The target is the S1 motif domain of Thermus thermophilus polyribonucleotide nucleotidyltransferase: GEIYEGTVTRITPFGAFISLFPGTEGLLHISQIAPGRVERVEDHLKVGDVIKVKVHRIDERGKIDLIRP

The starting binder is a nanobody, numbered sequentially rather than by an antibody scheme: EVQLVESGGGLVQPGGSLRLSCAASGRISDLNRMGWYRQAPGKGRELVAGIITASGRTGYADSVKGRFTISRDNAKNTLYLQMNSLRPEDTAVYYCAFEQVGYEGGGYIYSDYWGQGTLVTVSS

A model of the two together, with the target as the first chain:
Amino acid sequence: GEIYEGTVTRITPFGAFISLFPGTEGLLHISQIAPGRVERVEDHLKVGDVIKVKVHRIDERGKIDLIRP
Amino acid sequence: EVQLVESGGGLVQPGGSLRLSCAASGRISDLNRMGWYRQAPGKGRELVAGIITASGRTGYADSVKGRFTISRDNAKNTLYLQMNSLRPEDTAVYYCAFEQVGYEGGGYIYSDYWGQGTLVTVSS
Repeated sequence: GEIYEGTVTRITPFGAFISLFPGTEGLLHISQIAPGRVERVEDHLKVGDVIKVKVHRIDERGKIDLIRP
Repeated sequence: EVQLVESGGGLVQPGGSLRLSCAASGRISDLNRMGWYRQAPGKGRELVAGIITASGRTGYADSVKGRFTISRDNAKNTLYLQMNSLRPEDTAVYYCAFEQVGYEGGGYIYSDYWGQGTLVTVSS
């Protein structure tokens, strides 16, 4: 649930991977990037961007789902 | 899969108000995005208002800012659009949209769903 300043490390068709700190990475889903339809993640985010994110959930497999605060 | 049921459209005089509803049911992730889009005759479908359900972040088309309010009842998975100070140019079919990303079979899958539309006519 904490807010982090994370760095975009990888862009995919379904979202962006964000590094929270060394060794720890979460996914910002494409549905969570903007209130309107996002055609392509790369139209909104690029590798190296520093953005604020919040941990929404860590699933059973240890996957971290992120949202924008 | 997700089913969307829209309601609340109708005929209203300029300056009037309407409230649209969209009830979502089915396999709903809490990491979804809902929104209202509209399509006037001969025009493309345009965003009216959207909400990211988990964060509560909202966005509005410039043409409706200050007049329309999007909201959501999380317990009922129901999206609302309060439309005030309606103008003839707001006349359109209004569509509810629902978007989410799921994880299935070792991969992420993007899904989107649209309602059938509800007609809003603003005329004296």

All structures and binding effects described here are computational predictions, not experimental measurements.

## Mutant 1: p.Leu31Phe and p.Ile51Val

With p.Leu31Phe in CDR1 and p.Ile51Val in CDR2, the nanobody is expected to be a much weaker binder than the reference, meaning the best design so far (at present, the starting sequence). Binder Leu31 nestles among target His29, Gln32, His56 and Asp65, and its backbone hydrogen-bonds to target Ser31 and Gln32. Binder Ile51 only grazes target Pro35. The mutant cannot be placed reliably on the target. A phenyl ring may be too bulky for the leucine's site, but either substitution could be responsible.

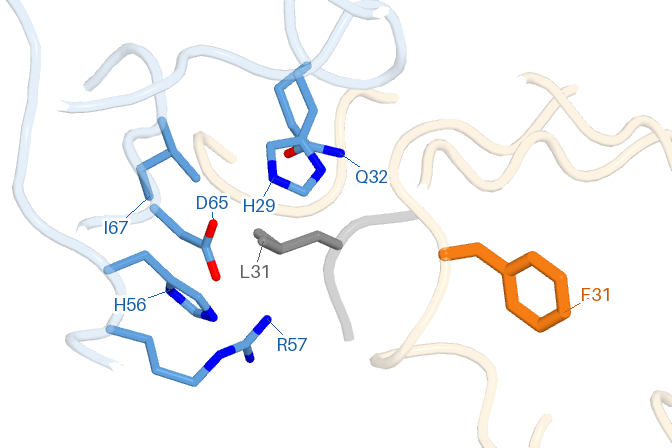
The p.Leu31Phe substitution is overlaid on the reference pose near target His29, Gln32 and His56, with the old side chain gray, the new one orange and target residues blue. Here and below, any dashes link polar atoms that lie close in one sampled model; the text goes by what most predictions agree on, which may be fewer bonds.

## Mutant 2: p.Leu31Val

On its own, p.Leu31Val is predicted to be severely damaging. No dependable pose emerges. Valine is still hydrophobic, but it is shorter and branches closer to the backbone, which suggests that this site depends on leucine's reach and shape.

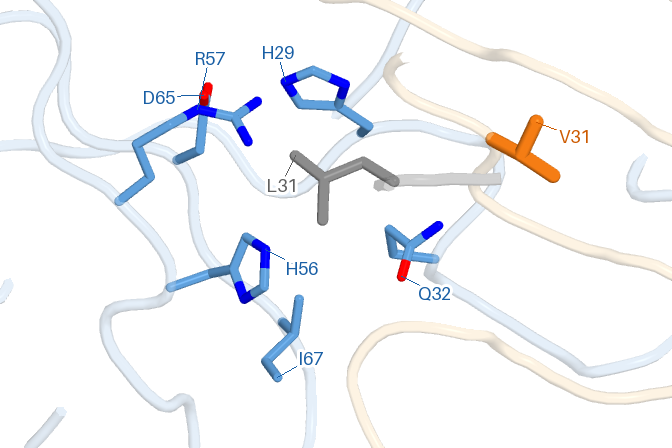
The p.Leu31Val substitution is laid onto the reference pose among target His29, Gln32, His56 and Asp65.

## Mutant 3: p.Arg33Leu and p.Asp112Gln

Combining p.Arg33Leu in CDR1 with p.Asp112Gln in CDR3 makes the modelled interaction far weaker. In the reference, binder Arg33 hydrogen-bonds to the backbone of target Ile30, Ser31, Ala34 and Gly36, while binder Asp112 forms a salt bridge with target Arg37. Leucine's side chain cannot donate hydrogen bonds, so a lost grip on this loop is a plausible cause. However, the mutant's pose is uncertain, and the two effects cannot be separated.

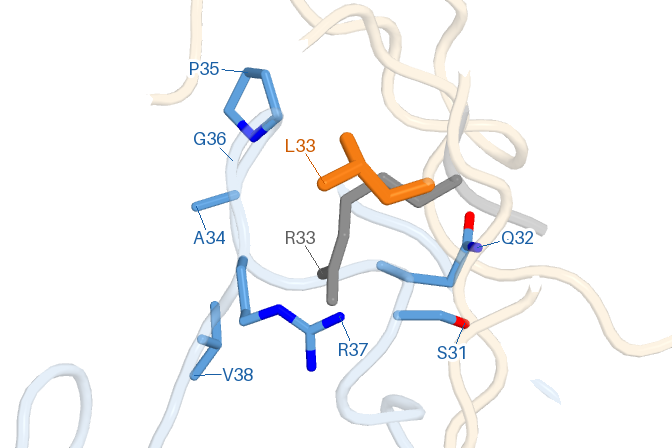
The p.Arg33Leu substitution is superimposed on the reference pose beside target Ser31, Ala34, Pro35 and Gly36.

## Mutant 4: p.Ala54Gly and p.Tyr103Trp

The mutant carrying p.Ala54Gly in CDR2 and p.Tyr103Trp in CDR3 is expected to be a stronger binder. Binder position 54 trades alanine's contact with target Ile67 for a backbone hydrogen bond to target Gln32. Binder Leu31 now reaches that isoleucine, although it loses its own backbone hydrogen bonds. Binder Trp103 lies against target Lys63 as the tyrosine does, but without the hydrogen bond.

Glycine's flexibility may let CDR2 settle closer, and tryptophan offers a broader surface, but neither can be credited alone. Both substitutions carry forward in the new reference.

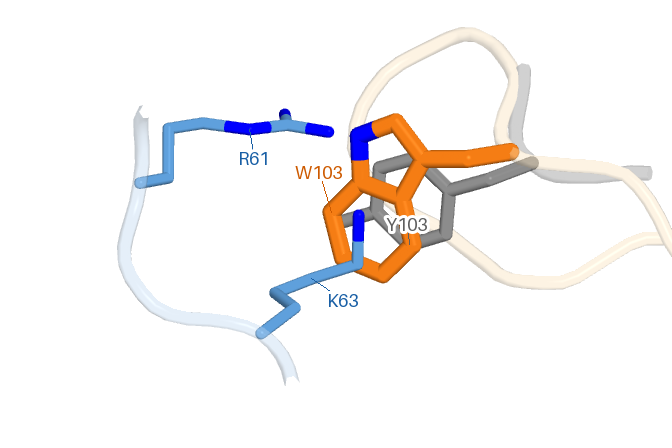
The p.Tyr103Trp substitution is shown with target Arg61 and Lys63.

## Mutant 5: p.Thr53Ile and p.Val101Leu

When p.Thr53Ile in CDR2 accompanies p.Val101Leu in CDR3, the modelled interaction gets weaker, so neither is kept. Binder Thr53 only brushes target Gln32, whereas Ile53 forms a backbone hydrogen bond to it as the one from binder Gly54 disappears. Binder Ile52 gains contact with target Ala34 and Pro35, and binder Leu101 meets target Phe14 and His29 just as valine does. These contacts do not clearly explain the decline.

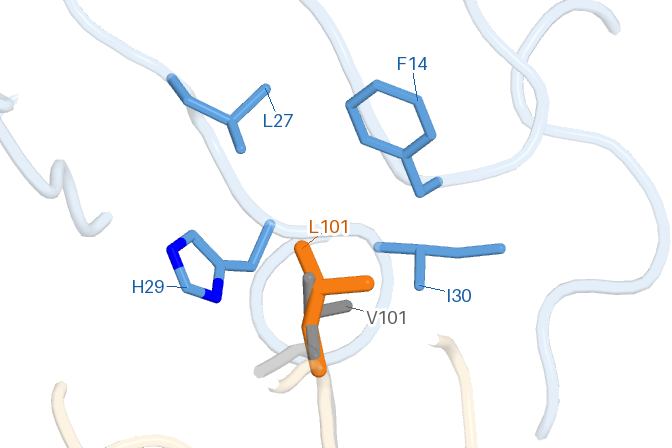
The p.Val101Leu substitution appears beside target Phe14, Leu27, His29 and Ile30.

## Mutant 6: p.Ser55Trp

In CDR2, p.Ser55Trp is predicted to be highly damaging. Binder Ser55 sits at the edge of contact with target Gln32, Ile67, Arg68 and Pro69, and the tryptophan version has no well-defined placement. A small residue with several near neighbours may have little room to grow.

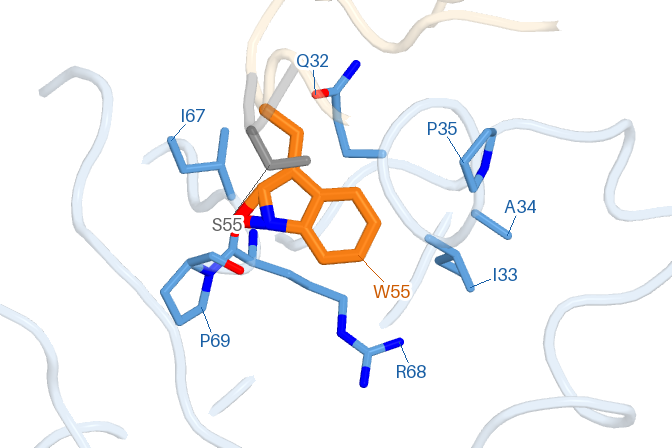
The p.Ser55Trp substitution is shown near target Gln32, Ile67, Arg68 and Pro69.

## Mutant 7: p.Thr58Asn

The CDR2 substitution p.Thr58Asn is predicted to be tolerated, with essentially no change. Both side chains merely skim target Pro35, so exchanging one small polar residue for another probably matters little here. The reference keeps Thr58.

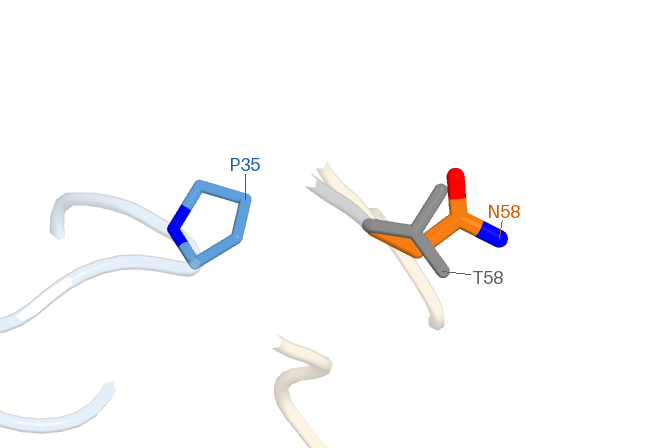
The p.Thr58Asn substitution appears next to target Pro35.

## Mutant 8: p.Asp112Lys

Reversing a CDR3 charge with p.Asp112Lys makes the modelled interaction stronger. The salt bridge from binder Asp112 to target Arg37 disappears, and the lysine finds no lasting partner. Target Arg37 also loses its salt bridge with binder Glu99 and its backbone hydrogen bond with binder Tyr37. Meanwhile, binder Arg33 exchanges packing against target Gly36 for Val38, and binder Ile52 gains target Ala34 and Pro35.

Closer packing along this target loop may outweigh the salt bridges, which often contribute little when exposed to water, though the contacts alone do not settle this. Lys112 joins the reference.

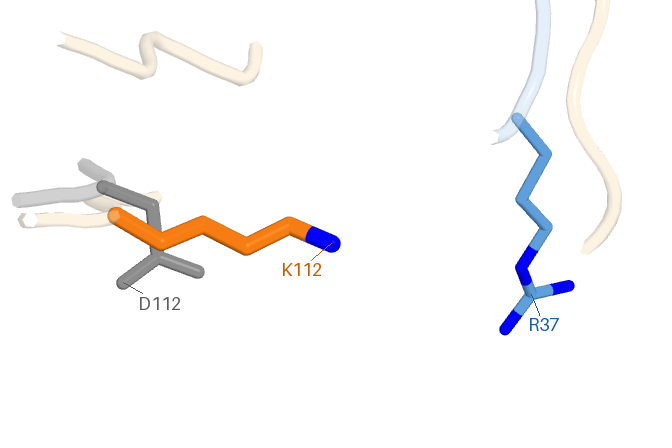
The p.Asp112Lys substitution is shown with target Arg37.

## Mutant 9: p.Gly50Trp and p.Gly59Phe

With p.Gly50Trp and p.Gly59Phe, both in CDR2, the nanobody is expected to be a far weaker binder. Each glycine lies just within reach of target Pro35. The mutant adopts a different pose, in which neither aromatic ring keeps a target contact. The added bulk at one or both positions probably obstructs the earlier arrangement.

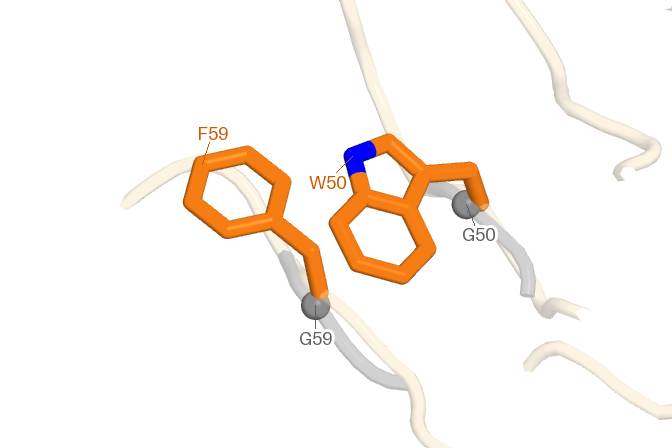
The p.Gly50Trp and p.Gly59Phe substitutions are shown with the reference binder laid onto the new pose and no target residue close enough to draw.

## Mutant 10: p.Gly59Glu and p.Glu99Arg

Together, p.Gly59Glu in CDR2 and p.Glu99Arg in CDR3 are predicted to be advantageous. Binder Glu59 rests against target Pro35 and Gly36, where glycine offers almost no contact. Binder position 99 only grazes target Ser31, before and after. Elsewhere, the backbone of binder framework residue Arg45 gains a hydrogen bond to target Arg37, while binder Arg33 loses its bond to the backbone of target Ala34.

Glutamate's flexible stem may supply useful packing while its charge stays solvated, but its contribution is not isolated from the arginine's. Both substitutions enter the reference.

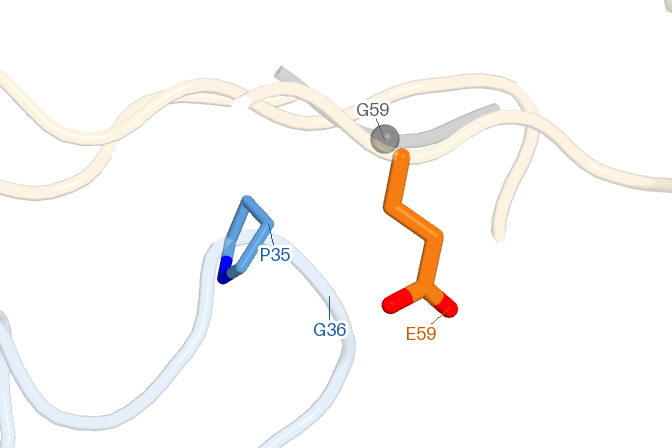
The p.Gly59Glu substitution appears beside target Pro35 and Gly36.

## Mutant 11: p.Arg57Val

After p.Arg57Val in CDR2, the modelled interaction gets weaker. Binder Arg57 lies against target Pro35 and hydrogen-bonds to the backbone of target Pro69, despite sitting near the positive charge of target Arg68. Valine retains only the Pro35 contact. Arginine's reach and hydrogen bond therefore seem to be worth more than relief from charge repulsion.

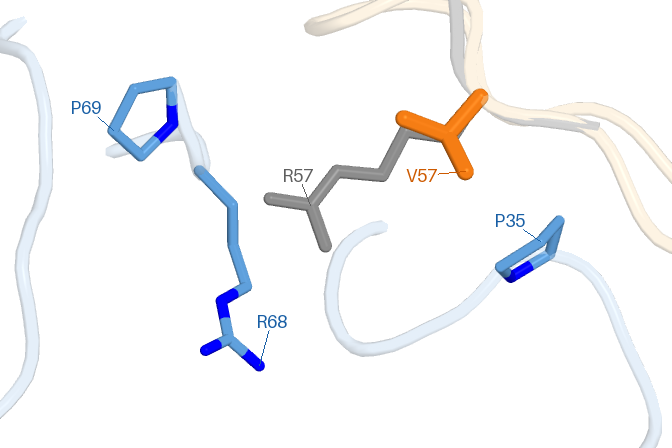
The p.Arg57Val substitution is shown with target Pro35, Arg68 and Pro69.

## Mutant 12: p.Ile51Trp and p.Val101Asn

Pairing p.Ile51Trp in CDR2 with p.Val101Asn in CDR3 is predicted to be very damaging. Binder Ile51 has only a marginal contact with target Pro35, whereas binder Val101 sits against target Phe14 and His29. Neither replacement holds a target contact, and binder Leu31 separates from target Ile67. Polar asparagine may suit the aromatic patch poorly, tryptophan may distort CDR2, or both.

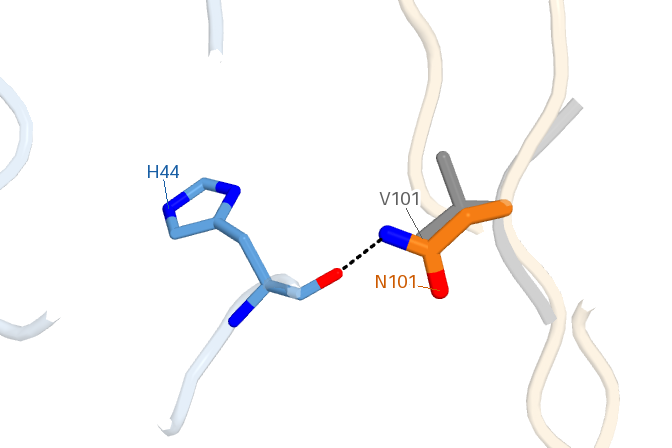
The p.Val101Asn substitution appears near target His44, with the reference binder laid onto the new pose.

## Mutant 13: p.Arg57Lys and p.Tyr108Phe

A nanobody with p.Arg57Lys in CDR2 and p.Tyr108Phe in CDR3 is expected to be a much weaker binder. In the reference, binder Arg57 reaches the backbone of target Pro69, and binder Tyr108 covers target Phe14 and Leu27. Lysine keeps the charge but lacks arginine's hydrogen-bonding geometry, while phenylalanine keeps the ring but lacks the hydroxyl. Without a trustworthy pose, it is unclear which of these seemingly conservative changes matters.

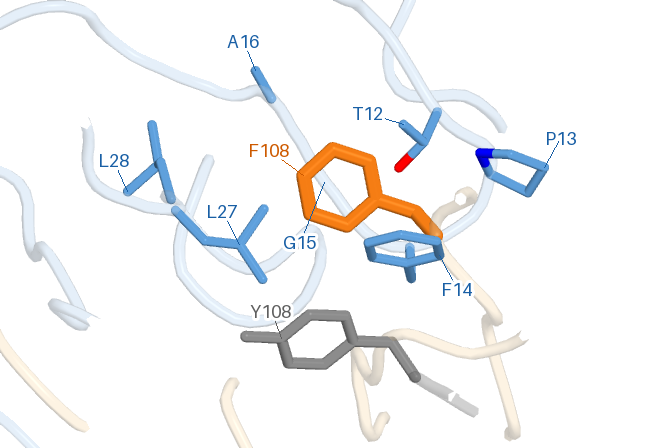
The p.Tyr108Phe substitution is overlaid on the reference pose near target Pro13, Phe14 and Leu27.

## Mutant 14: p.Ser55Lys

Introducing p.Ser55Lys into CDR2 leaves the modelled interaction far weaker. Serine fits beside target Gln32, Ile67, Arg68 and Pro69, but the lysine mutant cannot be positioned with any certainty. Repulsion from target Arg68 could contribute, although the similar result with uncharged tryptophan makes crowding the simpler shared explanation.

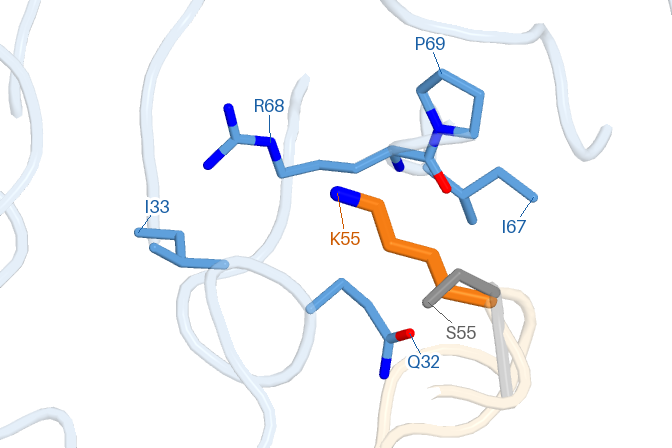
The p.Ser55Lys substitution is laid onto the reference pose beside target Gln32, Ile67, Arg68 and Pro69.

## Mutant 15: p.Leu31Glu and p.Gly54Val

The combination of p.Leu31Glu in CDR1 and p.Gly54Val in CDR2 is predicted to be severely damaging. In the current reference, binder Leu31 contacts target Gln32, His56 and Ile67, and the backbone of binder Gly54 bonds to the same glutamine. The mutant's placement is unresolved. Glutamate would bring a charge into a site that seems to favor leucine, and valine could restrict or crowd the CDR2 backbone.

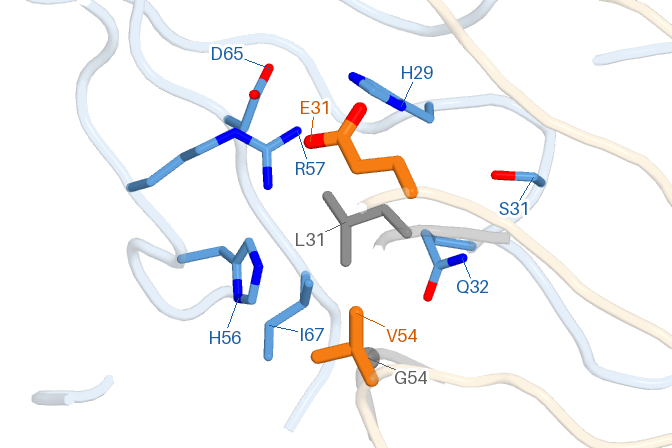
The p.Leu31Glu and p.Gly54Val substitutions are superimposed on the reference pose near target Gln32, His56, Asp65 and Ile67.

## Mutant 16: p.Trp103Phe

With p.Trp103Phe in CDR3, the modelled interaction gets much weaker. Binder Trp103 leans on target Arg61 in this reference, while phenylalanine touches target Arg61, Gly62 and Lys63. Binder Arg57 also moves away from the like charge of target Arg68. These changes look harmless and do not explain the result. One possibility is that tryptophan's larger ring system stacks better against arginine.

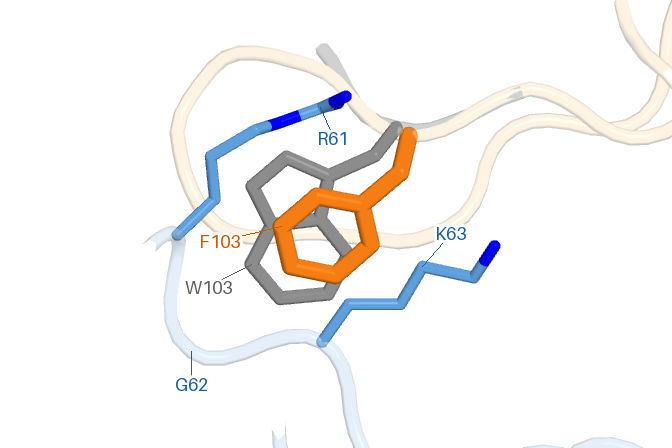
The p.Trp103Phe substitution appears with target Arg61, Gly62 and Lys63, with the reference binder laid onto the new pose.

## Mutant 17: p.Leu31Ile and p.Thr53Asn

Making p.Leu31Ile in CDR1 alongside p.Thr53Asn in CDR2 is expected to give a far weaker binder. Binder Leu31 fits against target Gln32, His56 and Ile67, whereas binder Thr53 scarcely meets that glutamine. No reliable complex is obtained for the mutant. Isoleucine branches near the backbone as valine does, so the result agrees with a shape requirement at position 31, though the asparagine may also contribute.

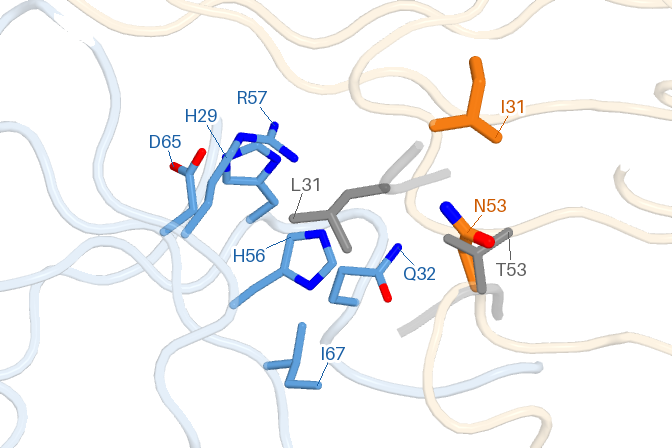
The p.Leu31Ile and p.Thr53Asn substitutions are overlaid on the reference pose beside target Gln32, His56 and Ile67.

## Mutant 18: p.Gly54Asp and p.Gln100Arg

Jointly, p.Gly54Asp in CDR2 and p.Gln100Arg in CDR3 are predicted to be highly damaging. Binder Gly54 supplies a backbone hydrogen bond to target Gln32, and binder Gln100 only brushes target Ser31. The mutant's pose is too uncertain to reveal new contacts. Position 54 may accept only very small residues, but aspartate, like valine earlier, is tested alongside another substitution.

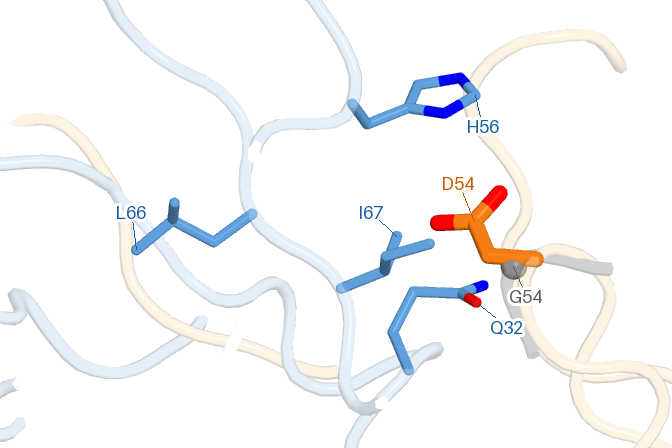
The p.Gly54Asp substitution is laid onto the reference pose near target Gln32, His56, Leu66 and Ile67.

## The resulting design

Mutant 10 is the best design overall and is expected to be a much stronger binder than the starting nanobody, with a confidently modelled interface. It carries p.Ala54Gly, p.Gly59Glu, p.Glu99Arg, p.Tyr103Trp and p.Asp112Lys.

Its sequence is: EVQLVESGGGLVQPGGSLRLSCAASGRISDLNRMGWYRQAPGKGRELVAGIITGSGRTEYADSVKGRFTISRDNAKNTLYLQMNSLRPEDTAVYYCAFRQVGWEGGGYIYSKYWGQGTLVTVSS

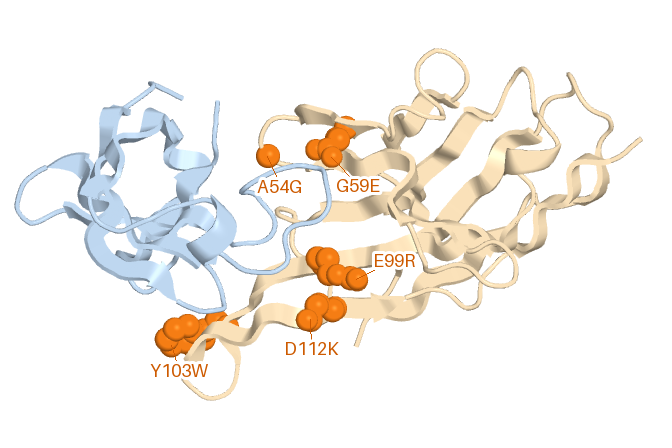
The whole final complex shows the target in pale blue and the binder in pale orange, with side chains that differ from the start as orange spheres.

## What this target wants from a binder

In CDR1, the predictions favor leucine at binder position 31, fitted against target Gln32, His56 and Ile67. Polar contacts surround it: binder Asp30 pairs with target His56 and Arg57, the backbone of binder Asn32 bonds to target Gln32, and binder Arg33 bonds to the backbone of target Ile30.

In CDR2, they favor small residues at binder positions 54 and 55, and arginine at 57 to reach the target backbone. Target Pro35 and Gly36 are covered by binder Ile52, Arg57 and Glu59, together with framework Leu47.

In CDR3, the favored design sets hydrophobic and aromatic side chains (binder Val101, Tyr108 and Tyr110) around target Phe14, with tryptophan at binder position 103 against target Arg61. Salt bridges to target Arg37 appear dispensable, since lysine is preferred to aspartate at binder position 112. The support for binder Gly54, Glu59 and Arg99 comes only from paired substitutions.

The predictions argue against reshaping binder Leu31, enlarging Ser55, shortening Arg57 or shrinking Trp103. More tentatively, they discourage replacing binder Arg33, making position 101 polar, or adding bulky aromatics at positions 50, 51 and 59.